# A nanobody against a hemerythrin-like protein

The target was a hemerythrin-like domain-containing protein from Bacteroidota.

Target sequence: MNNPIHILLDEHAVLLKAVESSHMLQKVTDDTSYRNLLHDVILFFRNFTETYHHPKEEDFLYPLLRNRSENMNEKFIKEICDNHEDFKSLMADTENFYVSYNFKMLRSTFGAYLKLMKDHILRENTIVLSVAEQMLTQDELKSIAQHFKNLDEKNGEKEELIKNFKKISLQFA

Starting nanobody, numbered sequentially along the chain: DVQLQESGGGLVQAGGSLRLSCAASGSTDAIYMMGWWRQAPGKEREFVARINYKGKIKLADSVKGRFTISIDSAENTLALQMNRLKPEDTAVYYCFALAEDQYWGQGTQVTVSS

Predicted starting complex, target first:
């Protein structure tokens, strides 16, 4: 059974690479080209984070870590969960500016999304997943690994999302 | 590009009040969000308050009920009203704007004496 902490680290690596590639997209100066390329990029970030990644953390990981160390107190967990809600709001705003052809706000909203996502992932890697690796028992690890597997199988298309993003990112240059 | 200039910091006794201001200039029409972060000596920078372009406000739990954030869109000026200040509020306070890039002011010192 795959180590669930490694599963989350791998998904973080996917997201960090997607953020880095998307900075190349942010350099595209032609607004029509930018918007056309951004369409599938938005779909990747929304689906990957909201369907596959954040539910693993919110539904299964964070409940087990709550108050397991000074770094994982109720205040910190609330802060991390609030970041996930912030990403939903930022994505909704990005989509509204996409539909309304508001290129200045489209670029700035998506740029803000990328920056906050990077900062959030790095903070989770250094604090949340470090605590999880040190504090979770083998029985707890088994339990969340099975939940992660069930979630990915139920939704079915995580690897295709990753493959499609990589294909699109080749067009950013 | 966005330039941010803070003002209003200083020394105040516990229980007192201060009002910080942050004037934004440059390409301000694309700012998605503005806010305040603070950093005490030897500590990580921490979130204080933010307001987005629709006026939606978020405050850190440690300042809820004591601090108020507002923006004067006519003057592109962000304000932080800080009431009932405590010694643990002592920090350098940074104005922050999110657009395509992240922009920071130079910081203004707030010192709360017991």
């Amino acid at each position: 059974m795959n180590n669930p902490i490694h599963i989350l680290l791998d998904e973080h690596a996917v997201l960090l690479k997607a953020v880095e590639s998307s900075h190349m997209l942010q350099k595209v100066t032609d607004d029509t080209s930018y918007r056309n390329l951004l369409h599938d990029v938005i779909l990747f970030f929304r689906n990957f984070t909201e369907t596959y990644h954040h539910p693993k953390e919110e539904d299964f990981l964070y409940p087990l870590l709550r108050n397991r160390s000074e770094n994982m107190n109720e205040k910190f967990i609330k802060e991390i969960c609030d970041n996930h809600e912030d990403f939903k709001s930022l994505m909704a705003d990005t989509e509204n500016f996409y539909v309304s052809y508001n290129f200045k706000m489209l670029r700035s909203t998506f740029g803000a999304y990328l920056k906050l996502m990077k900062d959030h992932i790095l903070r989770e890697n250094t604090i949340v997943l470090s605590v999880a690796e040190q504090m979770l028992t083998q029985d707890e690890l088994k339990s969340i690994a099975q939940h992660f597997k069930n979630l990915d199988e139920k939704n079915g298309e995580k690897e295709e999302l990753i493959k499609n993003f990589k294909k699109i990112s080749l067009q950013f240059a | 590009d966005v330039q941010l200039q803070e003002s209003g910091g200083g020394l105040v006794q516990a229980g007192g009040s201060l009002r910080l201001s942050c004037a934004a200039s440059g390409s301000t029409d694309a700012i998605y969000m503005m806010g305040w972060w603070r950093q005490a000596p030897g500590k990580e920078r921490e979130f204080v308050a933010r307001i987005n372009y629709k006026g939606k406000i978020k405050l850190a739990d440690s300042v809820k009920g004591r601090f108020t954030i507002s923006i004067d869109s006519a003057e592109n000026t962000l304000a932080l009203q800080m009431n009932r200040l405590k010694p643990e509020d002592t920090a350098v306070y940074y104005c922050f704007a999110l657009a395509e890039d992240q922009y920071w002011g130079q910081g203004t010192q707030v010192t709360v004496s017991s």

Every structure and effect described here was predicted by computation rather than measured.

## CDR1 and its neighbouring loops

In the first trial, D29W with A99T in the binder was expected to lower affinity for the target. D29 had formed a salt bridge with target K104, while A99 had only grazed target S108, G111 and A112. The mutant could not be placed reliably. Tryptophan cannot supply that charge pair, but either mutation may have been responsible, and neither was kept.

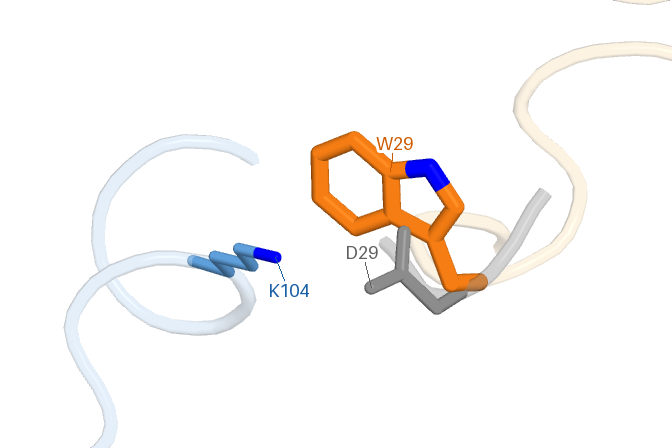
D29W beside target K104, with the old side chain gray, the new one orange and the target's residues blue. Each close-up shows one of several predicted models, with close polar atoms joined by dashes; the text follows the consensus of the predictions, so the two can differ.

With D29E, R50T, Y53F and Q102H together, affinity was predicted to decrease from the starting level. No dependable complex emerged. Glutamate retained the charge at position 29, but R50T removed the partner of target D86. The other mutations altered side chains that had rested against the target, Y53 on D93, F97 and M105, and Q102 on K115, so the lost salt bridge was only one suspect.

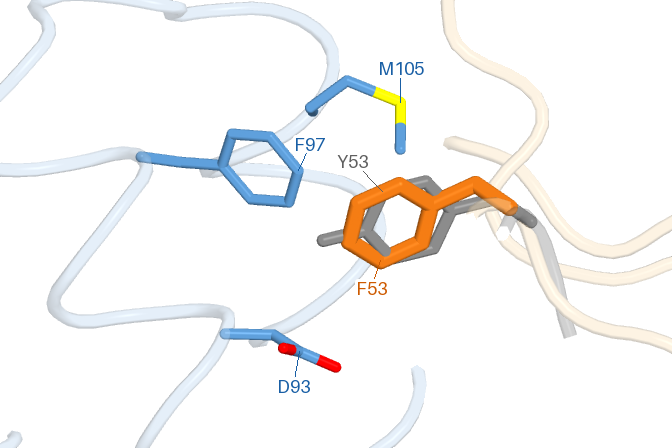
Y53F with target D93, F97 and M105.

Relative to the starting design, A30P with Y32F made the modelled interaction weaker and left the binding geometry uncertain. The backbone of A30 had hydrogen-bonded to target S108, and Y32 to target D93. Proline constrains the backbone and lacks an amide hydrogen, while phenylalanine lacks a hydroxyl, so both bonds may have suffered.

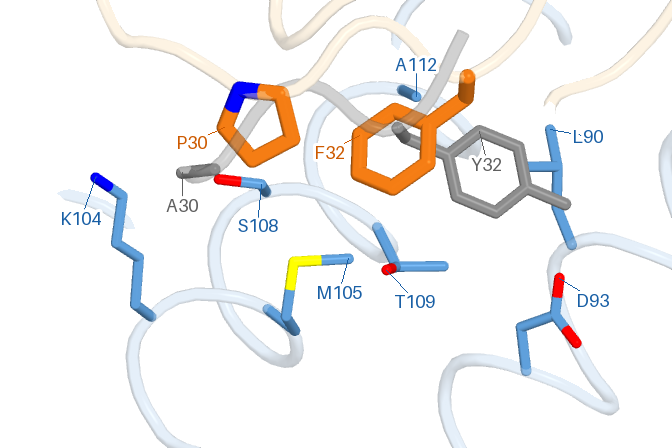
Y32F and A30P among target residues including L90, D93 and S108.

## CDR3 and the aromatics facing target D93

A99S in the binder was expected to raise affinity greatly, and it gave the best design so far. Serine, like alanine, only brushed target S108, G111 and A112, although binder D29 now also leaned against target K104. A small polar side chain may have helped the loops settle, but the local contacts did not explain so large a gain.

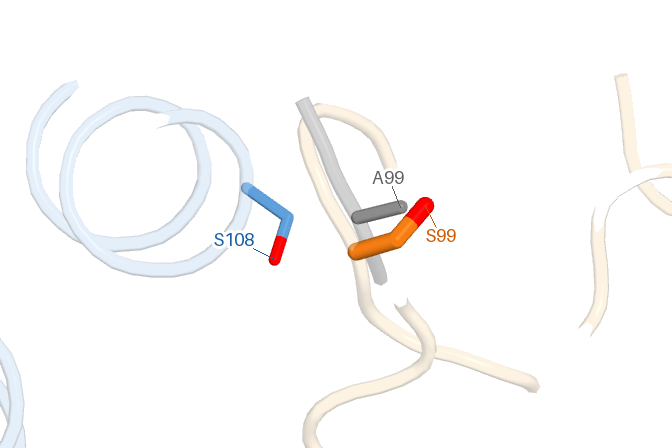
A99S beside target S108.

When Y32F was tried alone on this design, predicted affinity fell sharply. Y32 had lain against target L90, D93 and T109 while hydrogen-bonding to D93, and the mutant found no convincing placement. Since only a hydroxyl was removed, this ring probably needed a hydrogen-bond donor.

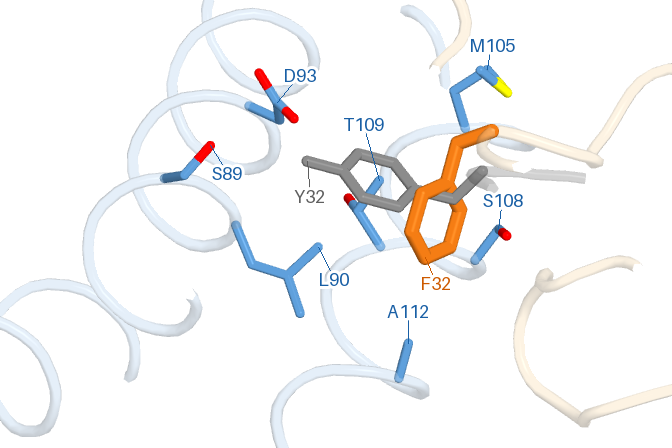
Y32F among target residues including L90, D93 and T109.

Relative to the best design so far, Y53W made the computed interaction neither appreciably stronger nor weaker, and it was not adopted. Both residues hydrogen-bonded to target D93 and lay against D93, F97 and M105. The larger ring apparently fitted without adding much.

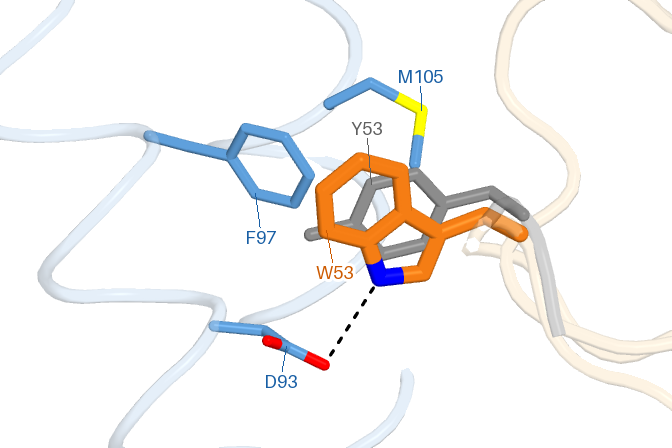
Y53W with target D93, F97 and M105.

The combination of D29L, Y32W, K58R and E100L was expected to lower affinity greatly. Leucine could not preserve the salt bridge from D29 to target K104, and E100L removed another negative charge, close to target R107. The bonds from Y32 to target D93 and from K58 to target D82 were also at stake. Without a trustworthy structure or separate tests, the causes remained entangled.

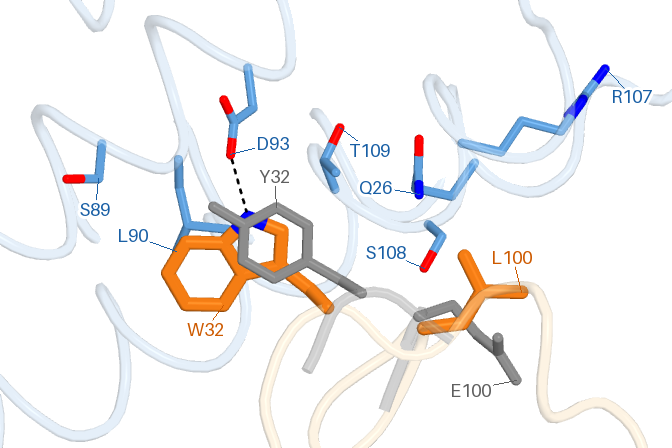
Y32W and E100L with target residues including L90, D93, R107 and S108.

With L98R, affinity was predicted to drop steeply. Leucine had made hydrophobic contact with target A112 and L116, whereas the arginine variant had no well-defined binding mode. A long, charged side chain probably suited this nonpolar patch poorly.

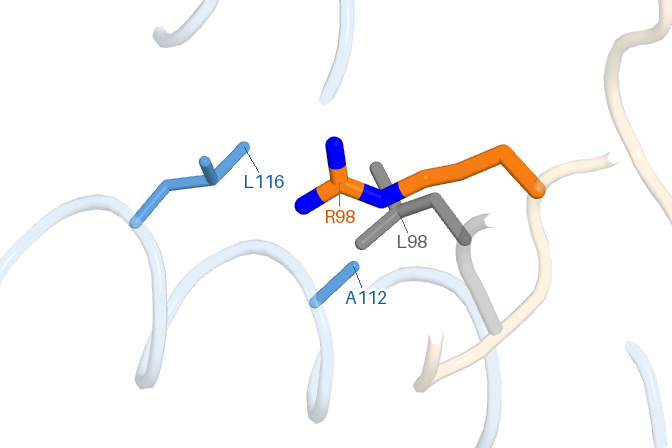
L98R beside target A112 and L116.

Compared with the A99S design, G55R with Q102K made the predicted interaction stronger, and both were carried forward. Q102 had only skimmed target K115, L116 and D119. Lysine lay along K115 and L116 and formed a salt bridge with D119, using both its hydrocarbon stem and its charged tip. Binder position 55 made no consistent contact before or after, so Q102K was the likelier contributor, though it was not tested alone.

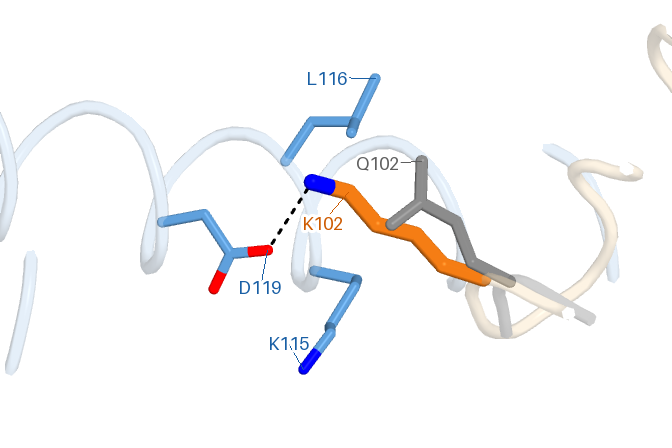
Q102K with target K115, L116 and D119.

Y32W in the binder was expected to leave affinity roughly intact, and tyrosine stayed. Tryptophan kept the hydrogen bond to target D93 and the contact with L90, while its other packing shifted from D93 and T109 to S89. Binder K102 lost its contact with target L116. Unlike phenylalanine, tryptophan has a donor in its ring, which may explain why it was tolerated.

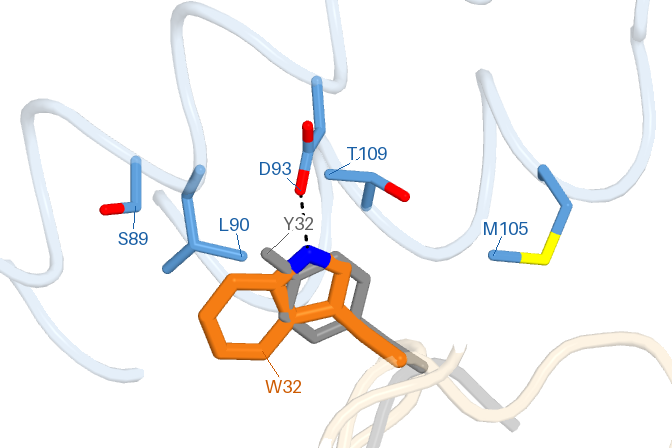
Y32W among target S89, L90, D93, M105 and T109.

## Salt bridges and packing across the loops

When R50G and S99D were introduced, predicted affinity decreased greatly, and the complex could not be modelled with confidence. Glycine removed the side chain that had paired with target D86. Aspartate put a charge where serine had lightly met target S108, G111 and A112, with no positive partner among them. Either could have been costly.

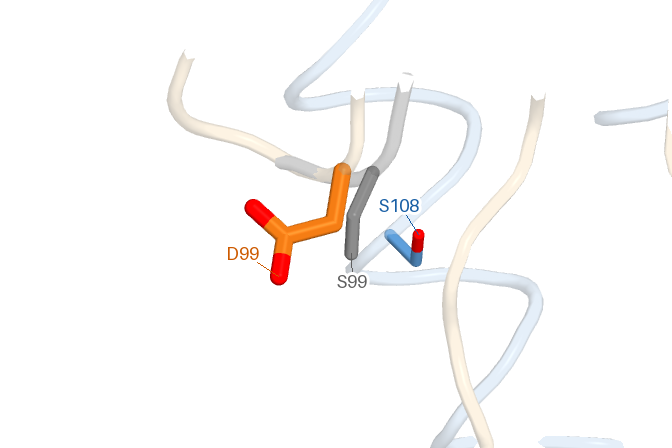
S99D beside target S108.

Relative to the best design so far, D29Y with A30T made the modelled interaction weaker. Both original residues had rested on target K104, with D29 also forming a salt bridge to it. Y29 merely grazed target M105, and T30 retained only the backbone hydrogen bond to target S108. Losing hold of K104 was the likely cost.

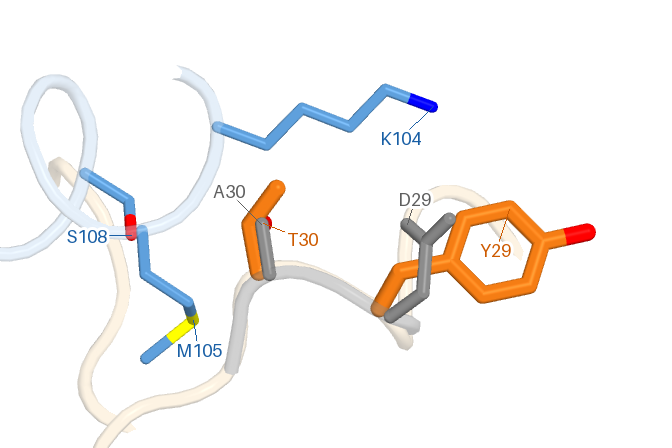
A30T and D29Y with target K104, M105 and S108.

Together, T28V, Y32W, M34Q and Y53W were expected to raise affinity, and all four were kept. Both tryptophans hydrogen-bonded to target D93, with W32 against target S89 and L90 and W53 against D93 and F97. Some packing was lost, including that of binder position 53 on target M105 and of K102 on target L116. Positions 28 and 34 made no lasting target contact in either form. Each tryptophan had been about neutral alone, so the gain may have come from their pairing or from a change in loop shape; the contacts did not account for it.

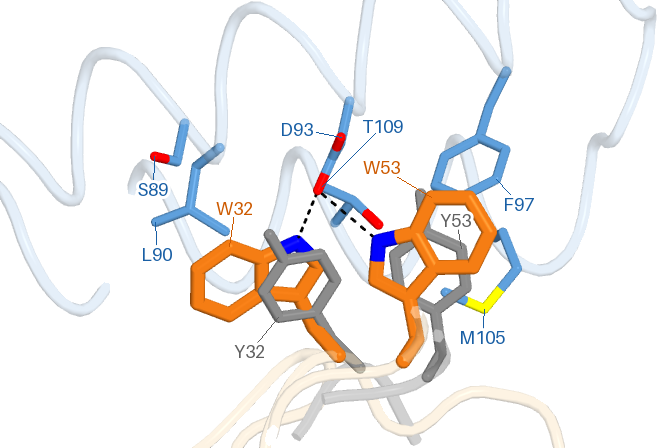
Y32W and Y53W with target residues including S89, L90, D93 and F97.

With L98Y added to that design, affinity was predicted to fall markedly. Leucine had still been nestled against target A112 and L116, but the tyrosine variant could not be positioned reliably. Its rigid, polar-tipped ring was probably a poor fit there.

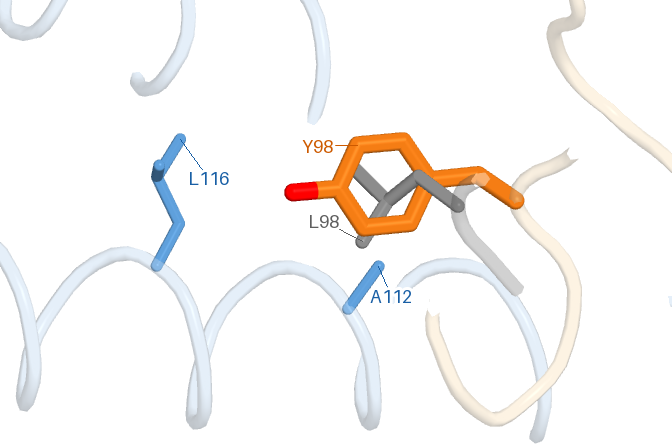
L98Y beside target A112 and L116.

Relative to the best design so far, K58R with L98M made the computed interaction much weaker. K58 had paired with target D82 while lying near the like-charged target K78, and arginine paired with D86 instead. Methionine kept contact with target A112 but lost L116, while binder W32 gained contact with target T109. A need for leucine's branched shape would fit all the replacements at position 98, although K58R may have shared the blame.

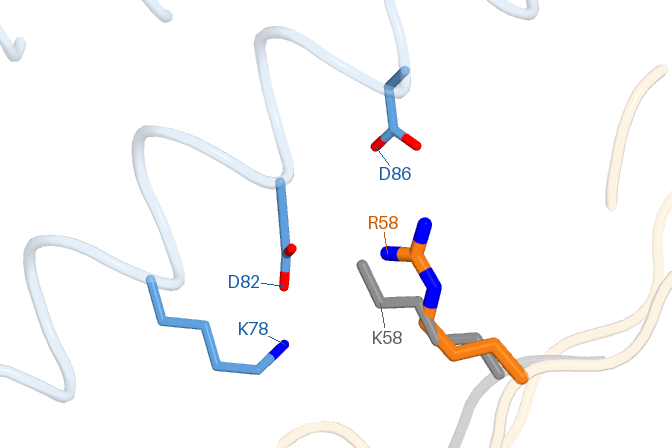
K58R with target K78, D82 and D86.

A30Y with K102R in the binder was expected to lower affinity greatly. Y30 lay against target M105 and S108, giving up alanine's contact with K104 and its backbone hydrogen bond to S108. R102 kept the salt bridge to target D119 but no longer rested on K115. A new contact between binder D61 and target K78 apparently did not compensate, and neither mutation was kept.

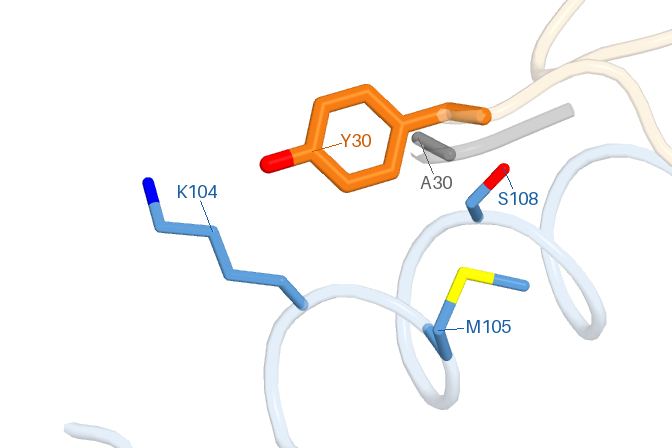
A30Y with target K104, M105 and S108.

## The whole interface

The best design overall carried T28V, Y32W, M34Q, Y53W, G55R, A99S and Q102K. It had a confidently modelled interface and was predicted to bind far more strongly than the starting nanobody.

Final sequence: DVQLQESGGGLVQAGGSLRLSCAASGSVDAIWMQGWWRQAPGKEREFVARINWKRKIKLADSVKGRFTISIDSAENTLALQMNRLKPEDTAVYYCFALSEDKYWGQGTQVTVSS

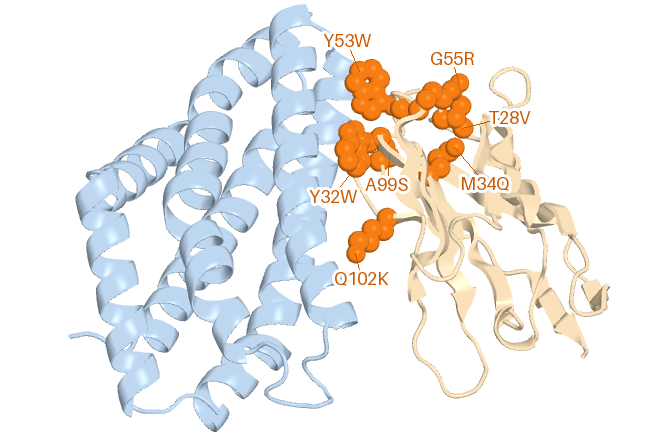
The final complex, with the target pale blue, the binder pale orange and the side chains that differ from the start as orange spheres.

On this helical surface, the predictions favored aromatic residues at binder positions 32 and 53 that could hydrogen-bond to target D93. Tyrosine or tryptophan served, and the best design had tryptophan at both. They also favored leucine at 98 against target A112 and L116, serine at 99, and a small alanine at 30 with its backbone bonded to target S108.

Around these, the favored design matched charges. Binder D29, E46 and D101 paired with target K104, K75 and K115, respectively, and binder R50, K54, K58 and K102 with target D86, D93, D82 and D119, though none of these pairs was tested in isolation. The predictions argued most clearly against removing the donor at 32 or placing a charged or aromatic side chain at 98. Less directly, through combined mutations, they argued against removing the charge at 29 or 50 and against enlarging residue 30.